# Minibinder variants against 5-formyltetrahydrofolate cyclo-ligase

The target is 5-formyltetrahydrofolate cyclo-ligase, an enzyme of folate metabolism.

Target sequence: MTKQELRLYFKEFLIKNQDKINYDLFKNSLINKINLLLKELKVQTIGLYYPLKYEINLLEITNLQPEIKFFLPKIIADEIKYCSYKSNDELVLGEFKTYEPLNNDFFIPELVIIPGRAFSNEGYRLGYGKGHFDRYLNNNRDILAVGVCLKEQLIDNFPVEPHDRKLDFVISV

Starting binder sequence (79 residues): REVDVRRLEPGAPPPQEAAAAARLYARRDPRARTGRAAPRRFRLPSDDGAASVVVEPTGPDRARVTLGDRVYELELTDE

The two are predicted to dock like this:
């Protein structure tokens, strides 16, 4: 399958199965696994994502980890900039279908948590086709990158191009 | 700074937990790539809760990773 065919397949999988997916159960399991990893890594600055439709919503972690500074991405000139985010901050809809922080308190987090269409066990990510995260990670090589997904989104042997970057870890639930 | 991991012997890639531990070890300790860093234990999320993974240097750009009763001899490479 091509990358485009796989992106469509997983999009349709999530749409067809949305009523069968217990998002609250998976959210709690994913937060527990994230917390285990965070204790091991001892990072203090974390980039989250605002969930698209059918993505697991992890934003409540901002209430559960008060000693950590959290950030959400904003797209400026076709590039990702992470901006500070606290629970209940006002967000606005950006041009790429995600809600974004209003502030411009830009920061490069120590660790970023990244969604996608699919992941490989080797740590490759199949994104949504616009390359924003790929460029951000390539330009900021010191960031620890952690993918999050459902177990059904972990697959072997999807196409990998020479410029594709492995994430540091992929957590599935 | 991106660090990649591969087995020194031909075969299937190492399990994600082993590869991740080796990458984290190499990124967090400046001496890891020289072979002079101390061994380190990581607790990483896995399907069964948590996996305990021990990383120890075996030479420049080389590490031995122990995951349960399995041992992986790995090379650390730059992108």
């Amino acid at each position: 399958m091509t990358k485009q065919e796989l992106r469509l397949y997983f999009k349709e999988f999530l749409i067809k199965n949305q009523d069968k997916i217990n998002y609250d159960l998976f959210k709690n399991s994913l937060i527990n696994k994230i917390n285990l990893l965070l204790k091991e890594l001892k990072v203090q600055t974390i980039g989250l994502y605002y969930p698209l439709k059918y993505e697991i919503n992890l934003l409540e972690i901002t209430n559960l980890q008060p000693e950590i500074k959290f950030f959400l991405p904003k797209i400026i000139a076709d590039e990702i900039k992470y901006c500070s985010y606290k629970s209940n901050d006002e967000l606005v809809l950006g041009e790429f279908k995600t809600y974004e922080p209003l502030n411009n308190d830009f920061f490069i987090p120590e660790l970023v948590i990244i969604p996608g269409r699919a992941f490989s066990n080797e740590g490759y990510r199949l994104g949504y086709g616009k390359g924003h995260f790929d460029r951000y990670l390539n330009n900021n090589r010191d960031i620890l990158a952690v993918g999050v997904c459902l177990k059904e989104q972990l697959i072997d042997n999807f196409p990998v191009e020479p410029h594709d970057r492995k994430l540091d870890f992929v957590i599935s639930v | 700074r991106e660090v990649d991991v591969r087995r020194l012997e031909p075969g299937a890639p190492p399990p994600q937990e082993a590869a991740a531990a080796a990458r984290l070890y190499a990124r967090r300790d400046p001496r890891a790539r020289t072979g002079r860093a101390a061994p380190r234990r990581f607790r990483l999320p896995s399907d069964d809760g948590a996996a305990s993974v021990v990383v120890e240097p075996t030479g420049p750009d080389r590490a031995r990773v122990t995951l349960g009763d399995r041992v992986y001899e790995l090379e650390l490479t730059d992108e």

The site on the target combines hydrophobic residues from a helix (L36, L37, L41) and from strands (L144, F169, V170, I171). Its charged residues include K33, E40 and K151 in helices and R141, D142, R165, K166 and D168 in loops. All structures here are computed, so every effect on binding is a prediction, not a measurement. Each variant mutates the binder and is compared with the running best, initially the starting design.

Variant 1. The mutation is R to Y at position 23, in the binder's first helix, where arginine hydrogen-bonds to the backbone of target D168 and lies near the similarly charged K166. The variant comes out far behind in the prediction. No reliable bound structure emerges; a rigid ring may fit poorly beside this charged loop.

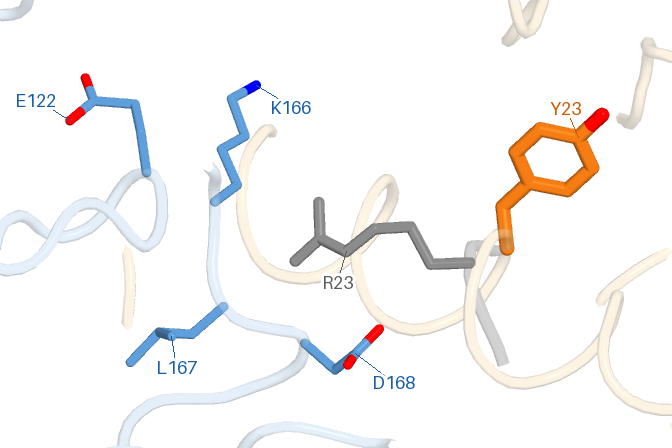
R to Y at position 23, overlaid on the earlier pose, with the old side chain gray, the new one orange and target residues, including K166 and D168, blue. The close-ups each come from a single predicted structure, whose polar contacts are dashed; the text goes by what most predictions agree on, which may be fewer bonds.

Variant 2. Two helix mutations are combined: Q to I at position 16 and R to Q at position 28. Q16 touches target F169 and V170, R28 touches target L41, and each hydrogen-bonds to the target backbone. The pair is predicted to be damaging. The binder's placement is uncertain, and losing either hydrogen bond could be responsible.

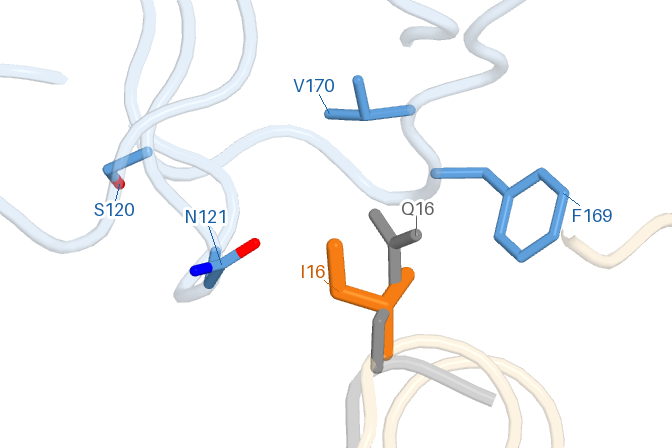
Q to I at position 16, with target F169 and V170.

Variant 3. The binder's second strand receives R to V at position 43 and P to Q at position 45. The R43 backbone hydrogen-bonds to target E40, while P45 nestles among target K33, L36, L37, F169 and I171. The variant underperforms badly in silico. Its contacts are unresolved, but a polar amide plausibly suits this largely hydrophobic pocket poorly.

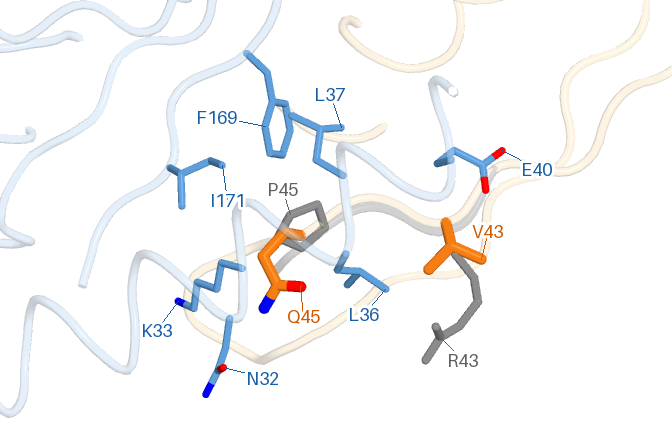
R to V at position 43 and P to Q at position 45, overlaid on the earlier pose near target L37, E40 and F169.

Variant 4. R to M at position 28 replaces the arginine that rests against target L41 and hydrogen-bonds to its backbone. The result is expected to be a much weaker binder. It cannot be placed with confidence. Methionine retains a long side chain but no hydrogen-bond donor, suggesting that the polar contact matters.

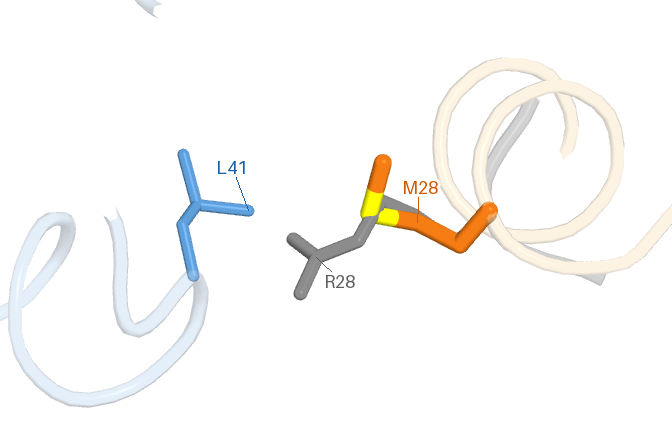
R to M at position 28, overlaid on the earlier pose beside target L41.

Variant 5. E to R at position 2 reverses the charge of a loop residue that forms a salt bridge with target R165. The variant comes out far ahead in the prediction and becomes the running best. R2 now lies against target R141 and R165. Arginines can stack their flat ends despite sharing a charge, which may help, although these contacts do not readily explain so large a gain.

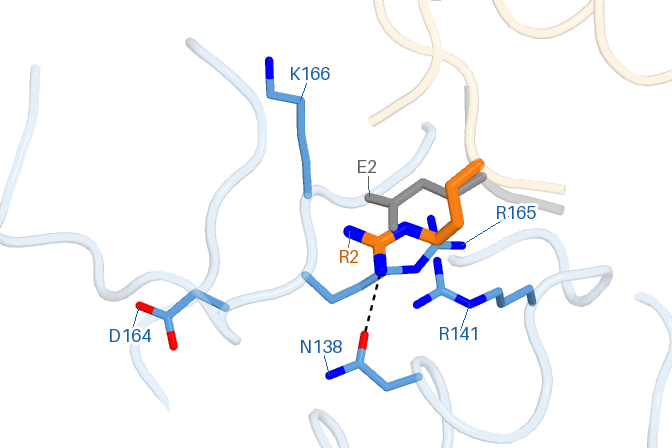
E to R at position 2, with target R141, D164 and R165.

Variant 6. P to I at position 45 accompanies E to D at position 79. The proline occupies the hydrophobic pocket, and the terminal glutamate only grazes target R165 and K166. The variant scores far below the running best. No dependable pose is found. Since isoleucine is nonpolar, the pocket may require proline's compact shape or fixed backbone, though the two mutations are not separated.

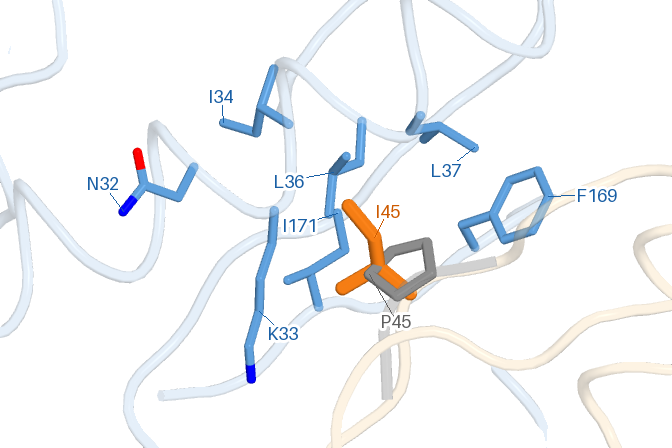
P to I at position 45, with target L36, L37, F169 and I171.

Variant 7. R to E at position 43 alters the strand residue whose backbone bonds to target E40. The mutation is predicted to be tolerated, without a clear gain, and is not kept. The hydrogen bond persists, probably because a backbone contact depends little on the side chain.

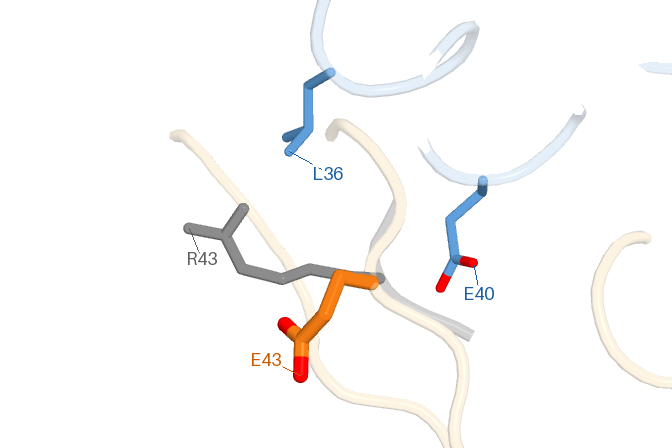
R to E at position 43, with target L36 and E40.

Variant 8. R to N at position 43 and P to M at position 45 change the residues contacting target E40 and the hydrophobic pocket, respectively. Predicted binding is much weaker. The model gives no trustworthy contacts, but long, flexible methionine may be a poor substitute for the proline ring.

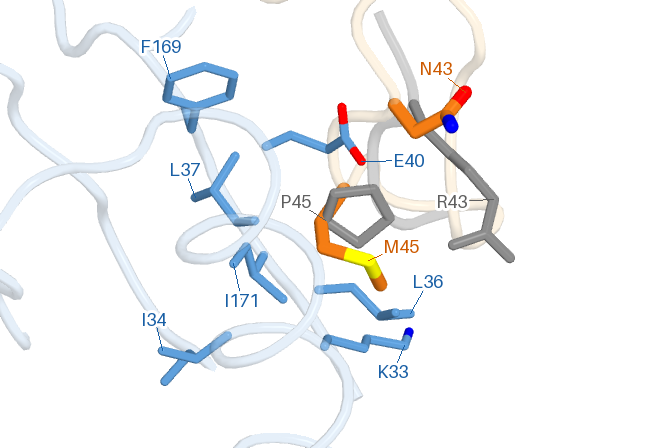
R to N at position 43 and P to M at position 45, with target L37, E40 and F169.

Variant 9. A to K at position 20 is paired with R to Q at position 40. Helix residue A20 touches target F169, and strand residue R40 forms a salt bridge with target E40. The combination is predicted to be severely damaging. Its pose is uncertain; a charge on the hydrophobic surface, the lost salt bridge, or both could be the cause.

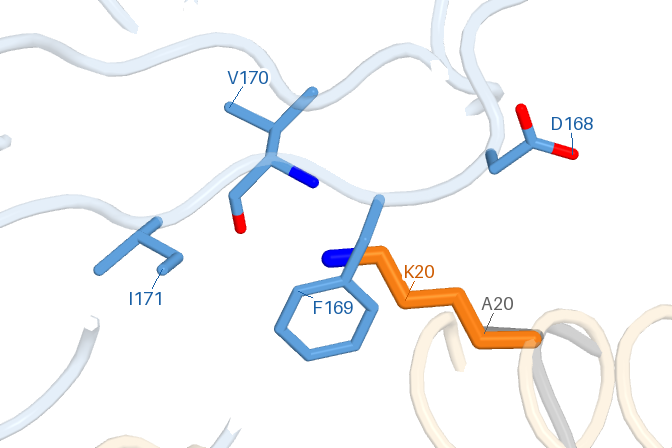
A to K at position 20, overlaid on the earlier pose near target D168 and F169.

Variant 10. D to L at position 47 removes a binder loop's salt bridge with target K151. The variant scores about level with the running best and is not retained. L47 contacts target K151 and V173, and its backbone bonds to target K33. These gains may offset the lost ion pair and some lost packing elsewhere.

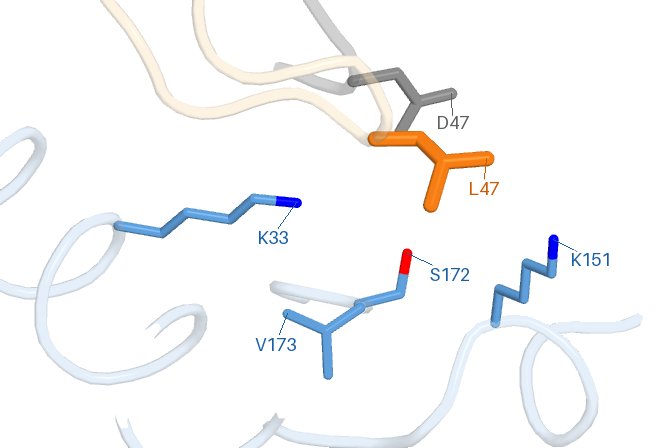
D to L at position 47, with target K33, K151 and V173.

Variant 11. R to F at position 23 replaces the arginine bonded to the backbone of target D168. In silico, the variant underperforms by a wide margin. As with tyrosine, no reliable pose results, which suggests that aromatic bulk is unwelcome here.

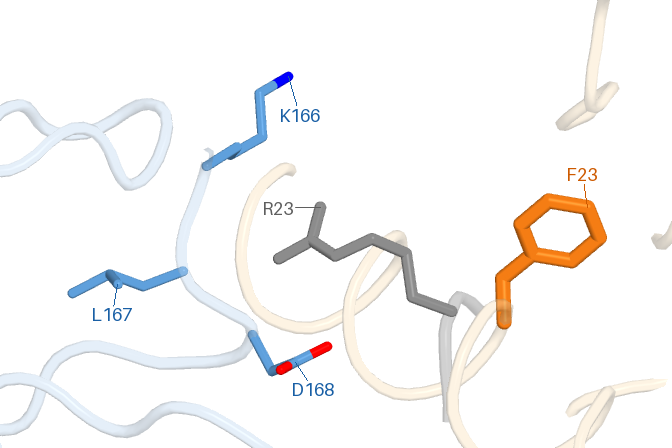
R to F at position 23, overlaid on the earlier pose near target K166 and D168.

Variant 12. A to L at position 20 joins R to E at position 43; the old residues contact target F169 and E40, respectively. The pair outperforms the running best in silico, and both mutations are carried forward. Both contacts survive, while binder E17 now reaches target F169 and binder R23 forms a salt bridge with target D168. Because E43 alone is neutral, leucine probably supplies the gain by covering more hydrophobic surface.

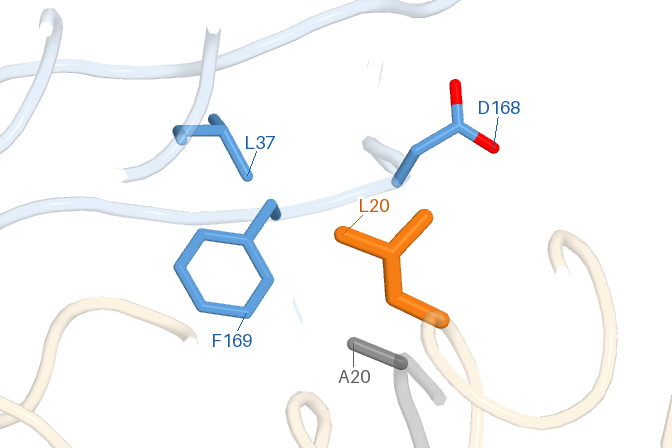
A to L at position 20, with target L37 and F169.

Variant 13. The mutations are E to K at position 17, which leans on target F169, and R to K at position 41, which only brushes target E40. The prediction is essentially unchanged, and neither is kept. K17 still touches F169, while K41 has no consistent partner. The contact at position 17 may rely on side-chain carbons more than charge.

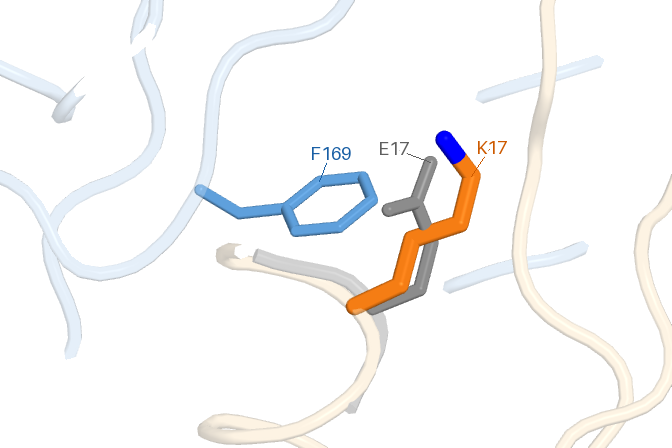
E to K at position 17, with target F169.

Variant 14. P to Q at position 45 comes with E to W at position 79. In the running best, P45 fills the pocket and E79 forms a salt bridge with target R141. The variant falls far behind in the prediction. Q45 keeps target K33 and L36 but loses L37, F169 and I171, and W79 touches R141 without pairing charges. Either loss could contribute.

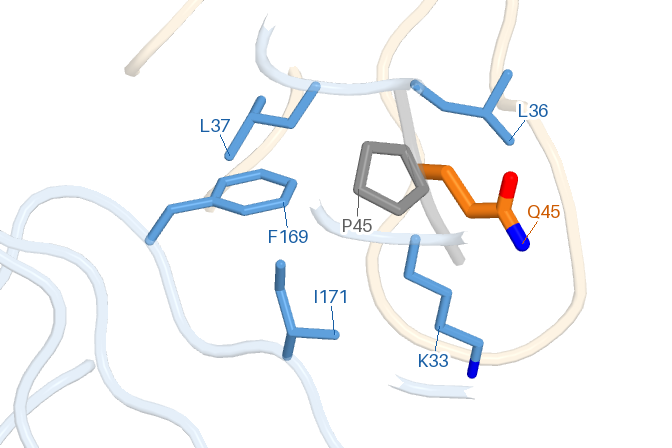
P to Q at position 45, with target K33, L36, L37, F169 and I171.

Variant 15. The helix receives R to Q at position 23 and L to V at position 24. R23 pairs with target D168, and L24 contacts target L41. Together the mutations are predicted to be advantageous, giving a new running best. Q23 only skims target L144, and V24 retains L41. Binder L20 also reaches L41, while binder R2 and R27 gain hydrogen bonds to target D142. Smaller side chains may let their neighbors settle better, though neither mutation is tested alone.

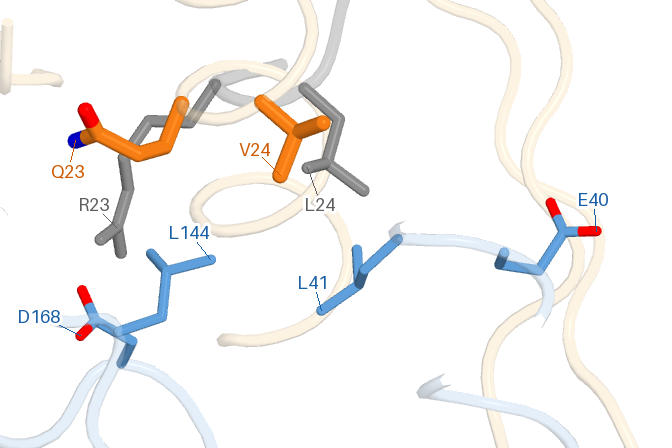
R to Q at position 23 and L to V at position 24, with target L41, L144 and D168.

Variant 16. P to A at position 13 is combined with R to H at position 27. Loop residue P13 scarcely reaches target K166, whereas helix residue R27 bonds to the backbone of target D142 and lies against L144. The variant scores far below the running best. The pose shifts: A13 has no stable contact, H27 touches target L41 and L144, and binder R2 loses its hydrogen bonds to target residues 141 to 143. Histidine may be too short to anchor that loop.

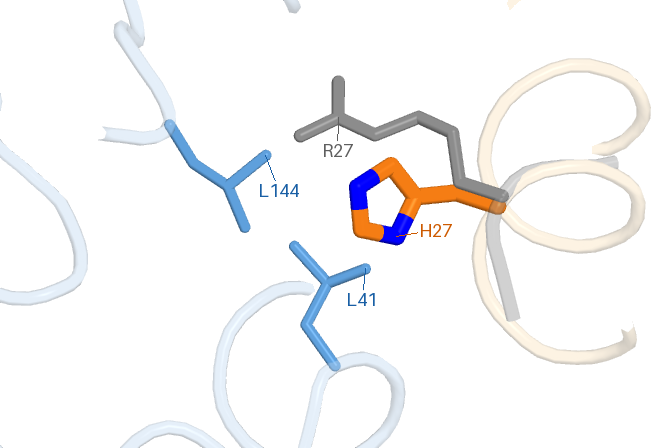
R to H at position 27, with the earlier binder overlaid on the new pose beside target L41 and L144.

Variant 17. R to Y at position 2 accompanies L to R at position 44. R2 hydrogen-bonds to target R141, D142 and I143 and forms a salt bridge with D168; strand residue L44 rests on target F169. A far weaker binder is expected. Its placement is unresolved, but tyrosine cannot keep the salt bridge, and R44 may bring charge into a hydrophobic contact.

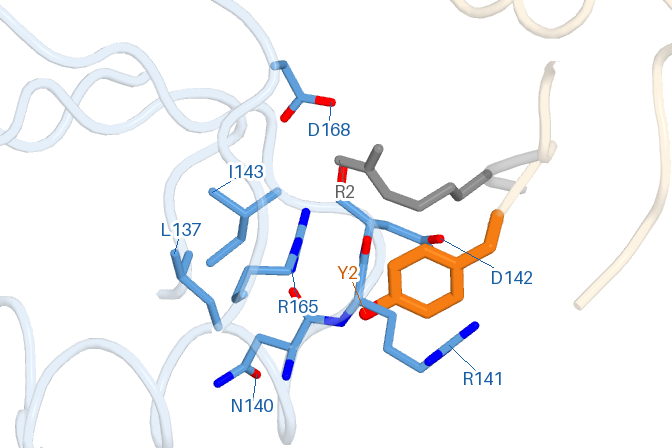
R to Y at position 2, overlaid on the earlier pose near target R141, D142, I143 and D168.

The best design overall is variant 15, which comes out far ahead of the start in the prediction and has a confidently modeled interface. It carries R2, L20, Q23, V24 and E43.

Final binder sequence: RRVDVRRLEPGAPPPQEAALAAQVYARRDPRARTGRAAPRRFELPSDDGAASVVVEPTGPDRARVTLGDRVYELELTDE

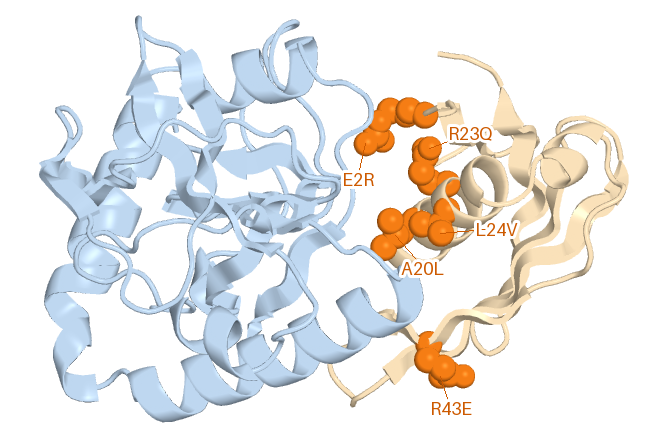
The final complex, with the target pale blue, the binder pale orange and side chains that differ from the start as orange spheres.

The predictions favor a binder that covers the target's hydrophobic surface with well-fitting nonpolar side chains: proline at position 45 in the pocket lined by target L36, L37, F169 and I171, leucines at 20 and 44 against target F169, and an aliphatic residue such as valine at 24 against target L41. Around this patch they favor hydrogen-bond donors for the target backbone: arginines at 2 and 27 for the loop around D142, arginine at 28 for L41, and glutamine at 16 for V170. Binder positions 17, 41, 43 and 47 appear more permissive.

The clearest things to avoid, by these predictions, are glutamate at position 2, aromatic rings at 23 and methionine at 28. Every variant replacing P45 also fares poorly, as do those with histidine at 27 or a positive charge at 20 or 44, although that evidence comes only from paired mutations.